# Minibinder variants against an HTH-type transcriptional regulator

The target is the HTH-type transcriptional regulator MT1864/Rv1816-like C-terminal domain-containing protein from Bacillota, possibly one domain of it: MARAGLDKNAVVERAAQLANEVGIDHIQLKTLAESLNIQPPSLYNHIRGLDDLHHELMLYGWRHMEERMLEAMGSSDGYAAWESVCWAFYRYATENPGVFSAMLWYNKYRDDETQSVTEELFTMCFKIASSLNISEENCNHLLRTFRAFLEGFSLLVNNNAFGHSLSVEESFDLSLKVMIAGMKELEGK

The starting design is a 90-residue minibinder: SPGLSPEEQAYRRLFAAEFRRLVPEMTEEEADAIMDHLGPALIRLARGELSDDETDELVEQVKEMFDIYIPDLDEAAAKAQAMVDFAQSQ

Folding the sequences together gives this model.
Amino acid sequence: MARAGLDKNAVVERAAQLANEVGIDHIQLKTLAESLNIQPPSLYNHIRGLDDLHHELMLYGWRHMEERMLEAMGSSDGYAAWESVCWAFYRYATENPGVFSAMLWYNKYRDDETQSVTEELFTMCFKIASSLNISEENCNHLLRTFRAFLEGFSLLVNNNAFGHSLSVEESFDLSLKVMIAGMKELEGK
Amino acid sequence: SPGLSPEEQAYRRLFAAEFRRLVPEMTEEEADAIMDHLGPALIRLARGELSDDETDELVEQVKEMFDIYIPDLDEAAAKAQAMVDFAQSQ
Repeated sequence: MARAGLDKNAVVERAAQLANEVGIDHIQLKTLAESLNIQPPSLYNHIRGLDDLHHELMLYGWRHMEERMLEAMGSSDGYAAWESVCWAFYRYATENPGVFSAMLWYNKYRDDETQSVTEELFTMCFKIASSLNISEENCNHLLRTFRAFLEGFSLLVNNNAFGHSLSVEESFDLSLKVMIAGMKELEGK
Repeated sequence: SPGLSPEEQAYRRLFAAEFRRLVPEMTEEEADAIMDHLGPALIRLARGELSDDETDELVEQVKEMFDIYIPDLDEAAAKAQAMVDFAQSQ
């Protein structure tokens, strides 16, 4: 039975919930269709196979990450903005481990939509960094450094890799402050 | 469905049955729904009306439909080819 009003966004949002609950590698398309109360073949109207779903989940994650980062930044600028977007990244990645794992596969895709969505987020981050009186070359190096930190730290959290009893969020905060102090040493260079 | 010739109706029943044979958990209603999506191309294939490129595309479309039911990607691909081969042999 086809249901009026079900659209691709609703399908992808339900799939994102499943990804975060059971892991992206454990999503079954028949289960997804059943959870949406549609006949399994009707899913074909929205999602053309598992690879298509993974692609849509990757796009979903990048868009939602950027949205959270923009919300956290608000009207702030400078290092306050930088700190805010880094925290938003961490919170989204650790609160959405299944979706976050899909986001890491973006380089697998060569389509214009993937390029546009990923470029928007990197451009936002570059604009903040470049406003800090840091050379263009060093801003690009810093984007790599912070990407490695944010992705690596979030993946370690998501895999329960930190065994020490210290608060992981306090360690993230300390690490971010150390790195921002390092950014300040690059001003004028 | 309305508008199909007796020959097309016979193909539709035949192909729906083959889908269910390849995927035993598929209900009759689900196979009918698949034929709403893929039936016209399968019938054209049976009549020799698809190019090689169109036939390859149909195999991929059948595979994408079987992905819903069959978690093993190699099995889904093999059964998609079997379905298309079946239709082509008719």

The site comprises target residues L29, K30, P40, P41, L43, Y44, N45 and L50 in helices, and Q28, Q39, R48 and G49 in loops. The binder faces it with helices 2 and 3. Structures and outcomes are computed, not measured, and each effect reflects how a predicted interface is rated. Every mutant is made from and compared with the current lead, initially the starting design.

## 1. I to F at position 68

Binder I68, in helix 3, rests against target L29, K30 and P40, and its backbone hydrogen-bonds to that of K30. The mutant is a poorer predicted binder. It has no reliable placement on the target, so its contacts are unknown, but a rigid ring may fit badly here.

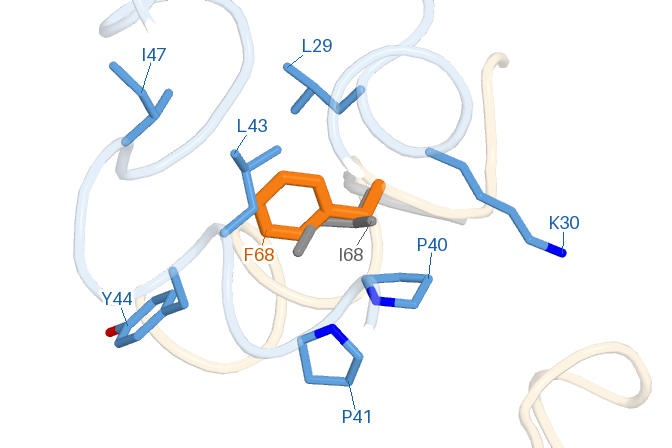
I to F at position 68, overlaid on the lead's pose, with the old side chain gray, the new one orange and target residues, including L29, K30 and P40, blue. Only one of the repeated predictions is pictured each time, with dashes for its possible hydrogen bonds; a bond that most other predictions lack is treated as absent in the text.

## 2. E to T at position 64

Binder E64, in helix 3, lies against target R48. Predicted affinity is lower with threonine, and the modelled complex becomes uncertain. A short, neutral side chain probably offers the arginine neither the reach nor the opposite charge that glutamate does.

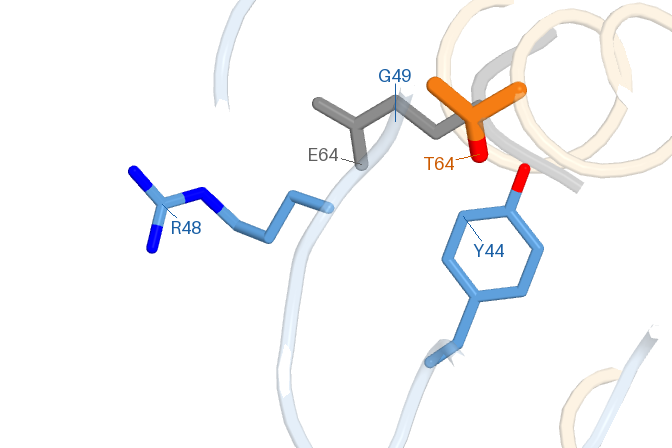
E to T at position 64, with target Y44, R48 and G49.

## 3. Y to F at position 69

Binder Y69, in helix 3, contacts target P40 and P41. The substitution is predicted to be harmful, and no dependable binding mode emerges. Only the hydroxyl is removed, which suggests that it matters, although the starting contacts do not show why.

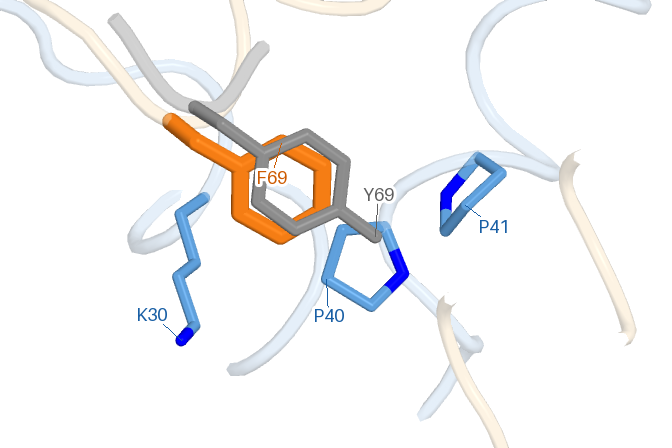
Y to F at position 69, with target K30, P40 and P41.

## 4. I to E at position 68

Glutamate replaces the binder isoleucine that meets target L29, K30 and P40. Predicted affinity drops, and the mutant cannot be placed with confidence. Burying a charge beside leucine and proline likely costs more than any attraction to K30 returns.

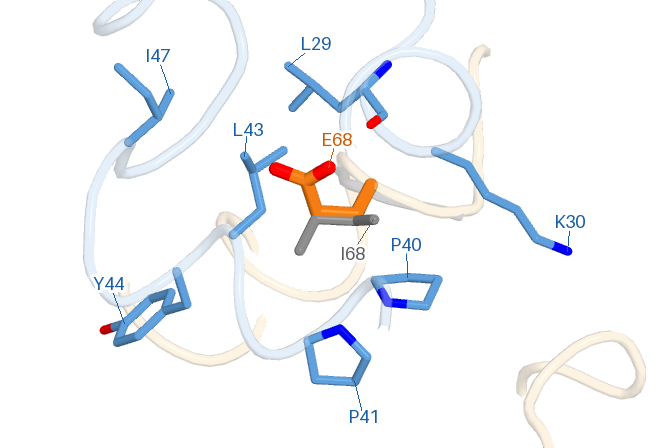
I to E at position 68, overlaid on the lead's pose near target L29, K30 and P40.

## 5. I to W at position 68

The same binder isoleucine, against target L29, K30 and P40, becomes tryptophan. This gives a poorer predicted binder with an uncertain position. The bulky indole may crowd the spot where the two backbones approach to form their hydrogen bond.

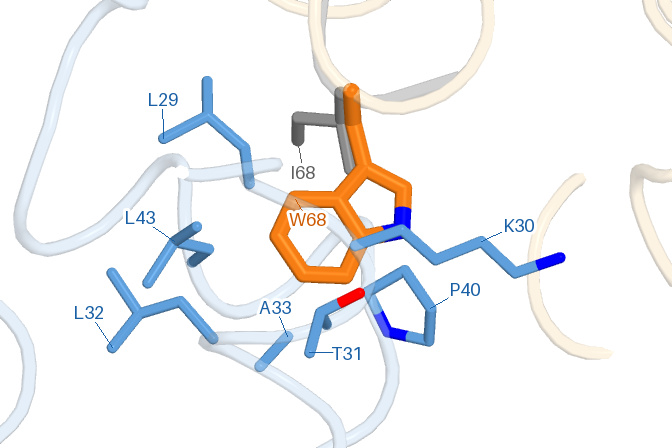
I to W at position 68, overlaid on the lead's pose near target L29, K30, T31 and P40.

## 6. E to V at position 30

Binder E30, in helix 2, leans on target P40 and P41. Valine is predicted to be harmful, and its contacts cannot be assigned reliably. Glutamate can pack through its methylene groups while leaving its charge in water, and valine may be too short to reach the prolines as well.

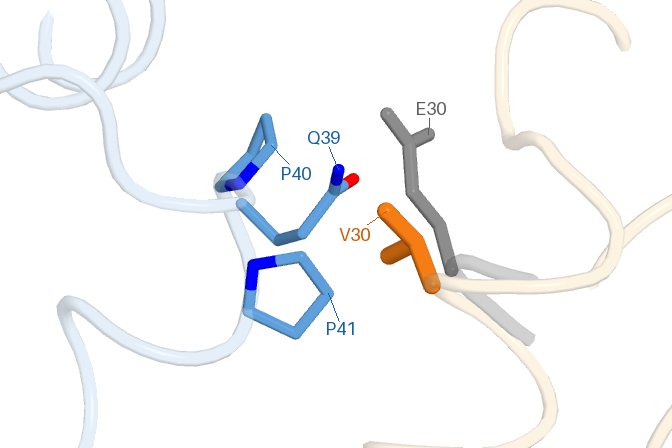
E to V at position 30, overlaid on the lead's pose near target Q39, P40 and P41.

## 7. E to R at position 25

Binder E25 sits in a loop and only grazes target K30. With arginine, predicted affinity is lower and the arrangement of the chains is unclear. Charges interact without close packing, so repulsion from the lysine is a plausible cause.

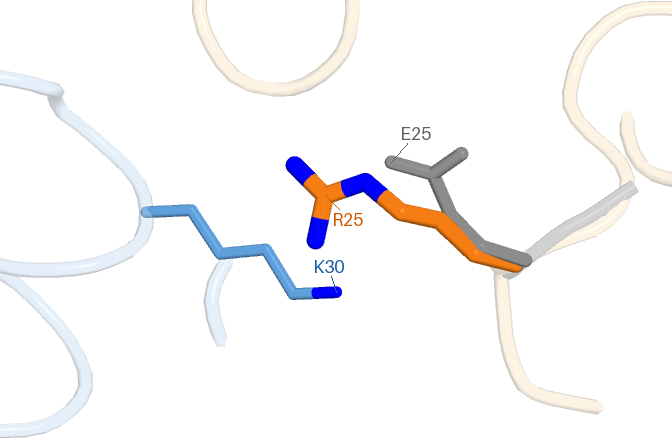
E to R at position 25, overlaid on the lead's pose near target K30.

## 8. Q to F at position 61

Binder Q61, in helix 3, makes marginal contact with target Y44. The mutant is a poorer predicted binder, so the starting design remains the current lead. No trustworthy complex is available to show whether the rings meet, and the contacts leave the loss unexplained.

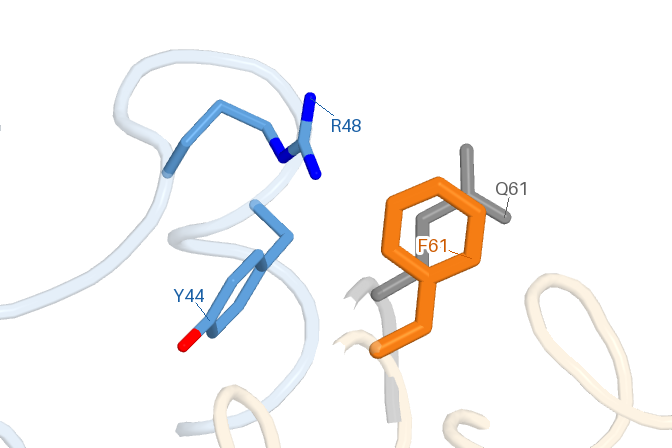
Q to F at position 61, with target Y44 and R48.

## 9. D to E at position 67

Binder D67, in helix 3, is just within reach of target L29, G49 and L50. Predicted affinity is higher with glutamate, and this mutant becomes the current lead.

E67 hydrogen-bonds to the backbone of target L50, and binder E64 gains contact with target G49. The charge is unchanged, so the likely advantage is length: an extra methylene lets the carboxylate reach a backbone amide that aspartate only approaches.

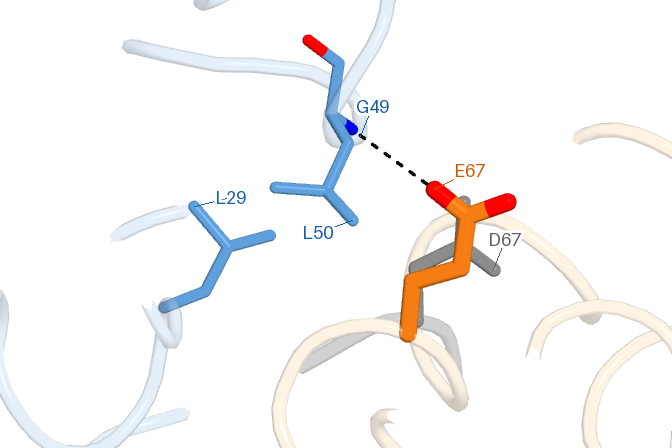
D to E at position 67, with target L29, G49 and L50.

## 10. E to I at position 67

Isoleucine replaces binder E67, the hydrogen-bond partner of the target L50 backbone. The result is a far poorer predicted binder without a well-defined placement. An isoleucine side chain cannot accept a hydrogen bond, which supports the idea that this position needs a polar tip as well as reach. E67 is kept.

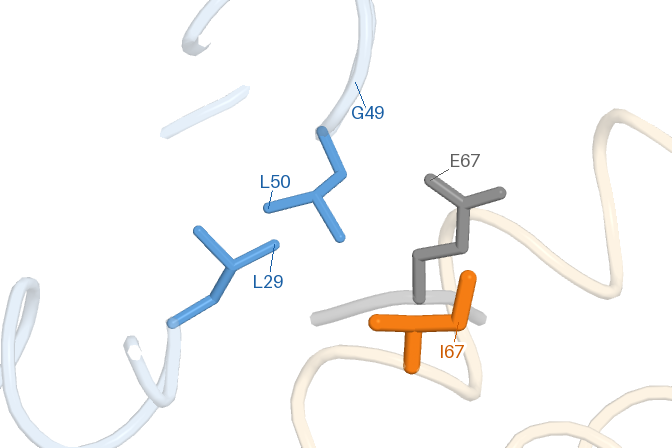
E to I at position 67, with target L29, G49 and L50.

## 11. H to I at position 37

Binder H37, in helix 2, sits against target Y44. Predicted affinity is much higher with isoleucine. The mutant becomes the current lead, carrying both I37 and E67 forward.

I37 contacts the same tyrosine, and binder Q61 and E64 now settle against it too. A branched hydrocarbon probably suits the aromatic ring better than polar histidine does, and may let helix 3 close in around it. A substitution can thus keep its own partner while changing what other residues touch.

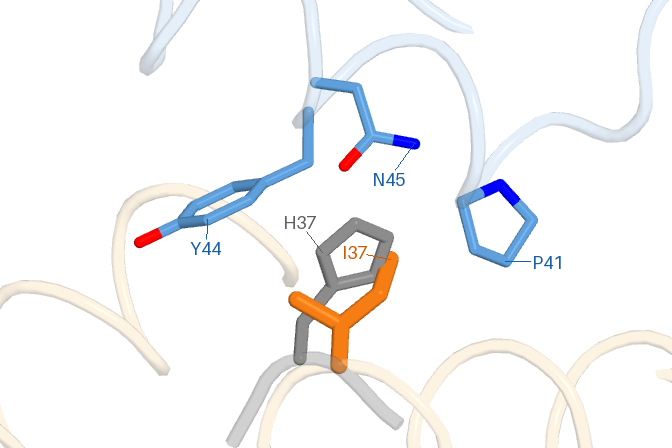
H to I at position 37, with target P41, Y44 and N45.

## 12. I to L at position 68

In the current lead, binder I68 still touches target L29, K30 and P40 and keeps its backbone hydrogen bond to K30. Leucine is predicted to be very harmful.

L68 retains L29 and P40 but loses both the packing and the hydrogen bond with K30. Binder Y69 also separates from target K30 and P41. Since leucine and isoleucine are isomers, shape is the likely cause: moving the branch outward seems to unsettle this stretch of the interface.

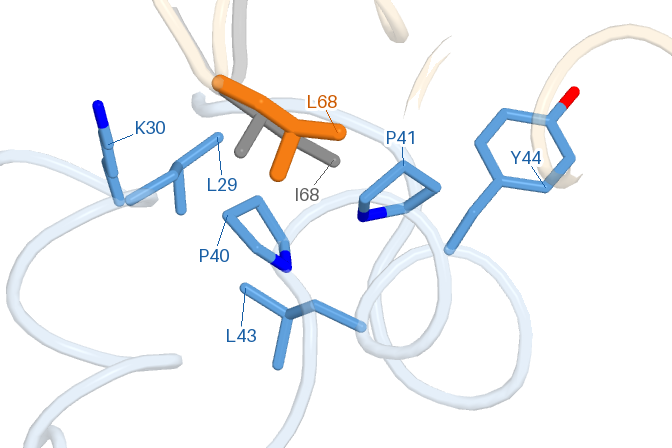
I to L at position 68, with target L29, K30, P40 and P41.

## 13. I to F at position 68

Phenylalanine again replaces binder I68 against target L29, K30 and P40, this time with I37 and E67 present. Predicted affinity is far lower.

F68 keeps the backbone hydrogen bond and touches target L29, P40, P41, L43 and Y44, but no longer packs against K30. Binder E30 gains target Q39, and binder E64 hydrogen-bonds to Y44. Meanwhile, binder Q61, E64 and Y69 lose their packing with target Y44, G49 and K30, respectively. The ring appears to gain its contacts by displacing better ones.

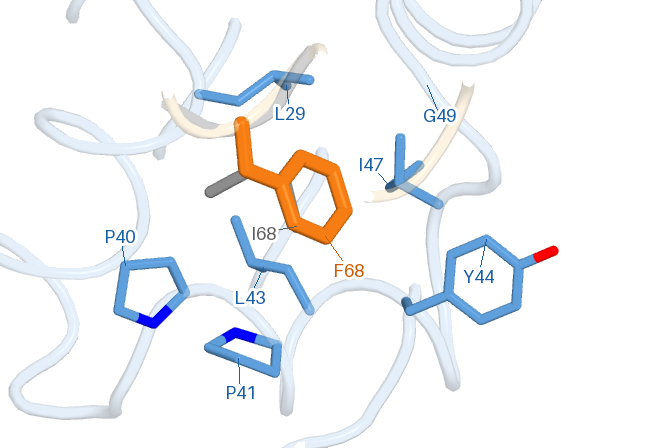
I to F at position 68, with target L29, P40, P41, L43 and Y44.

## 14. E to D at position 29

Binder E29, in helix 2, brushes target Q39. The substitution is predicted to be harmless but brings no clear gain, so it is not carried forward. D29 makes the same glancing contact, suggesting that length matters little at this edge of the interface.

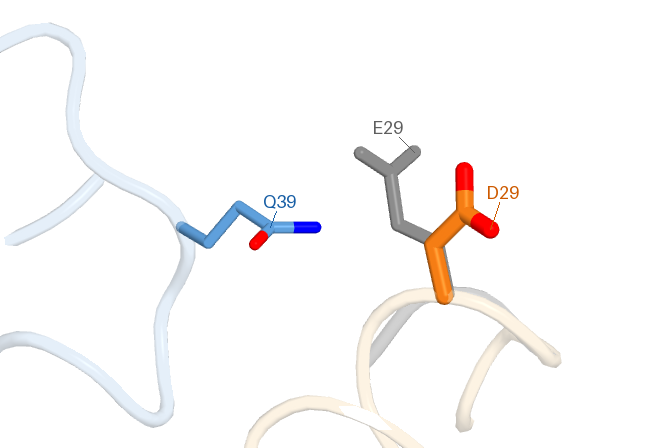
E to D at position 29, with target Q39.

## 15. Y to T at position 69

In the current lead, binder Y69 spans target K30, P40 and P41. Threonine makes a much poorer predicted binder whose position on the target is unresolved. Aromatic rings often pack well against prolines, and threonine probably cannot cover that surface or place its hydroxyl where tyrosine does.

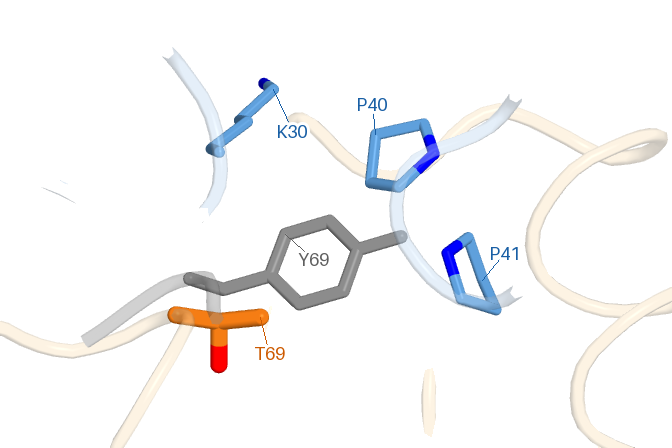
Y to T at position 69, overlaid on the lead's pose near target K30, P40 and P41.

## 16. I to M at position 68

Methionine takes the place of binder I68 beside target L29, K30 and P40. Predicted affinity is much lower, and the current lead stands.

M68 keeps the backbone hydrogen bond and contacts target L29, P40, L43 and Y44, while binder E64 gains a hydrogen bond to Y44. However, neither M68 nor Y69 packs against target K30. Leucine and phenylalanine share that loss in this background, suggesting that isoleucine's compact shape seats both binder residues against the lysine.

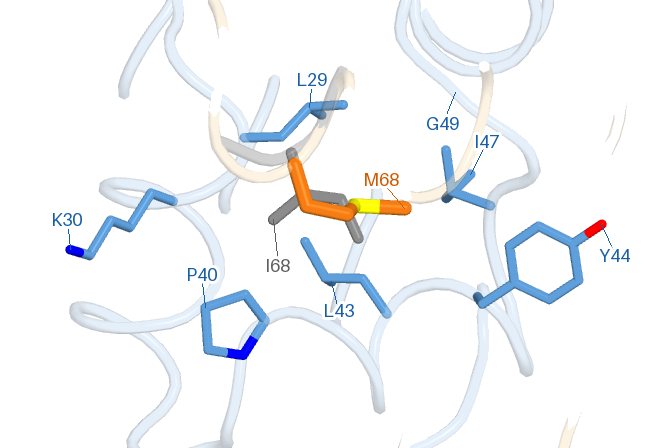
I to M at position 68, with target L29, K30, P40, L43 and Y44.

## The best design and what the target favors

Mutant 11 is the best design and a far better predicted binder than the start. It combines H to I at position 37 with D to E at position 67.

Its sequence is: SPGLSPEEQAYRRLFAAEFRRLVPEMTEEEADAIMDILGPALIRLARGELSDDETDELVEQVKEMFEIYIPDLDEAAAKAQAMVDFAQSQ

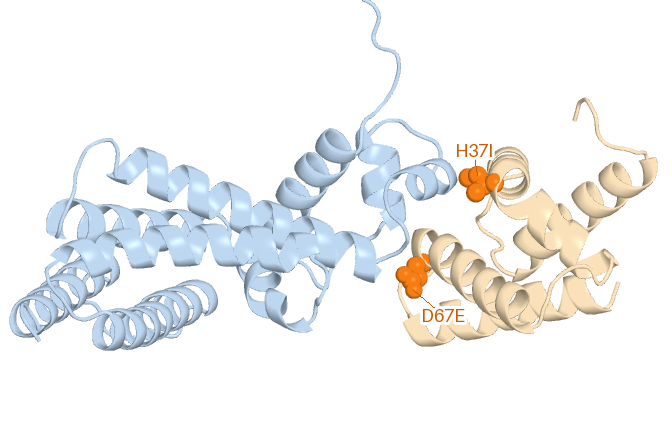
The final complex, with the target pale blue, the binder pale orange and the substituted side chains I37 and E67 as orange spheres.

The predictions favor close nonpolar packing around target P40, P41 and Y44. Binder E30, A33, I34, M65 and Y69 cover the proline pair, while I37, Q61, E64 and M65 surround the tyrosine, with isoleucine strongly preferred over histidine at 37. Beside target L29 and K30, isoleucine at binder position 68 outranks every replacement tried. Position 69 appears to need both the ring and the hydroxyl of tyrosine.

Around this core, the predictions favor long acidic side chains: binder E64 forms a salt bridge with target R48, and binder E67 reaches the backbone of target L50. They disfavor beta-branched replacements for the glutamates at binder positions 30, 64 and 67, arginine at 25 and phenylalanine at 61. They also argue against trading the fit at target K30 for a larger side chain at 68, even one that touches more of the target.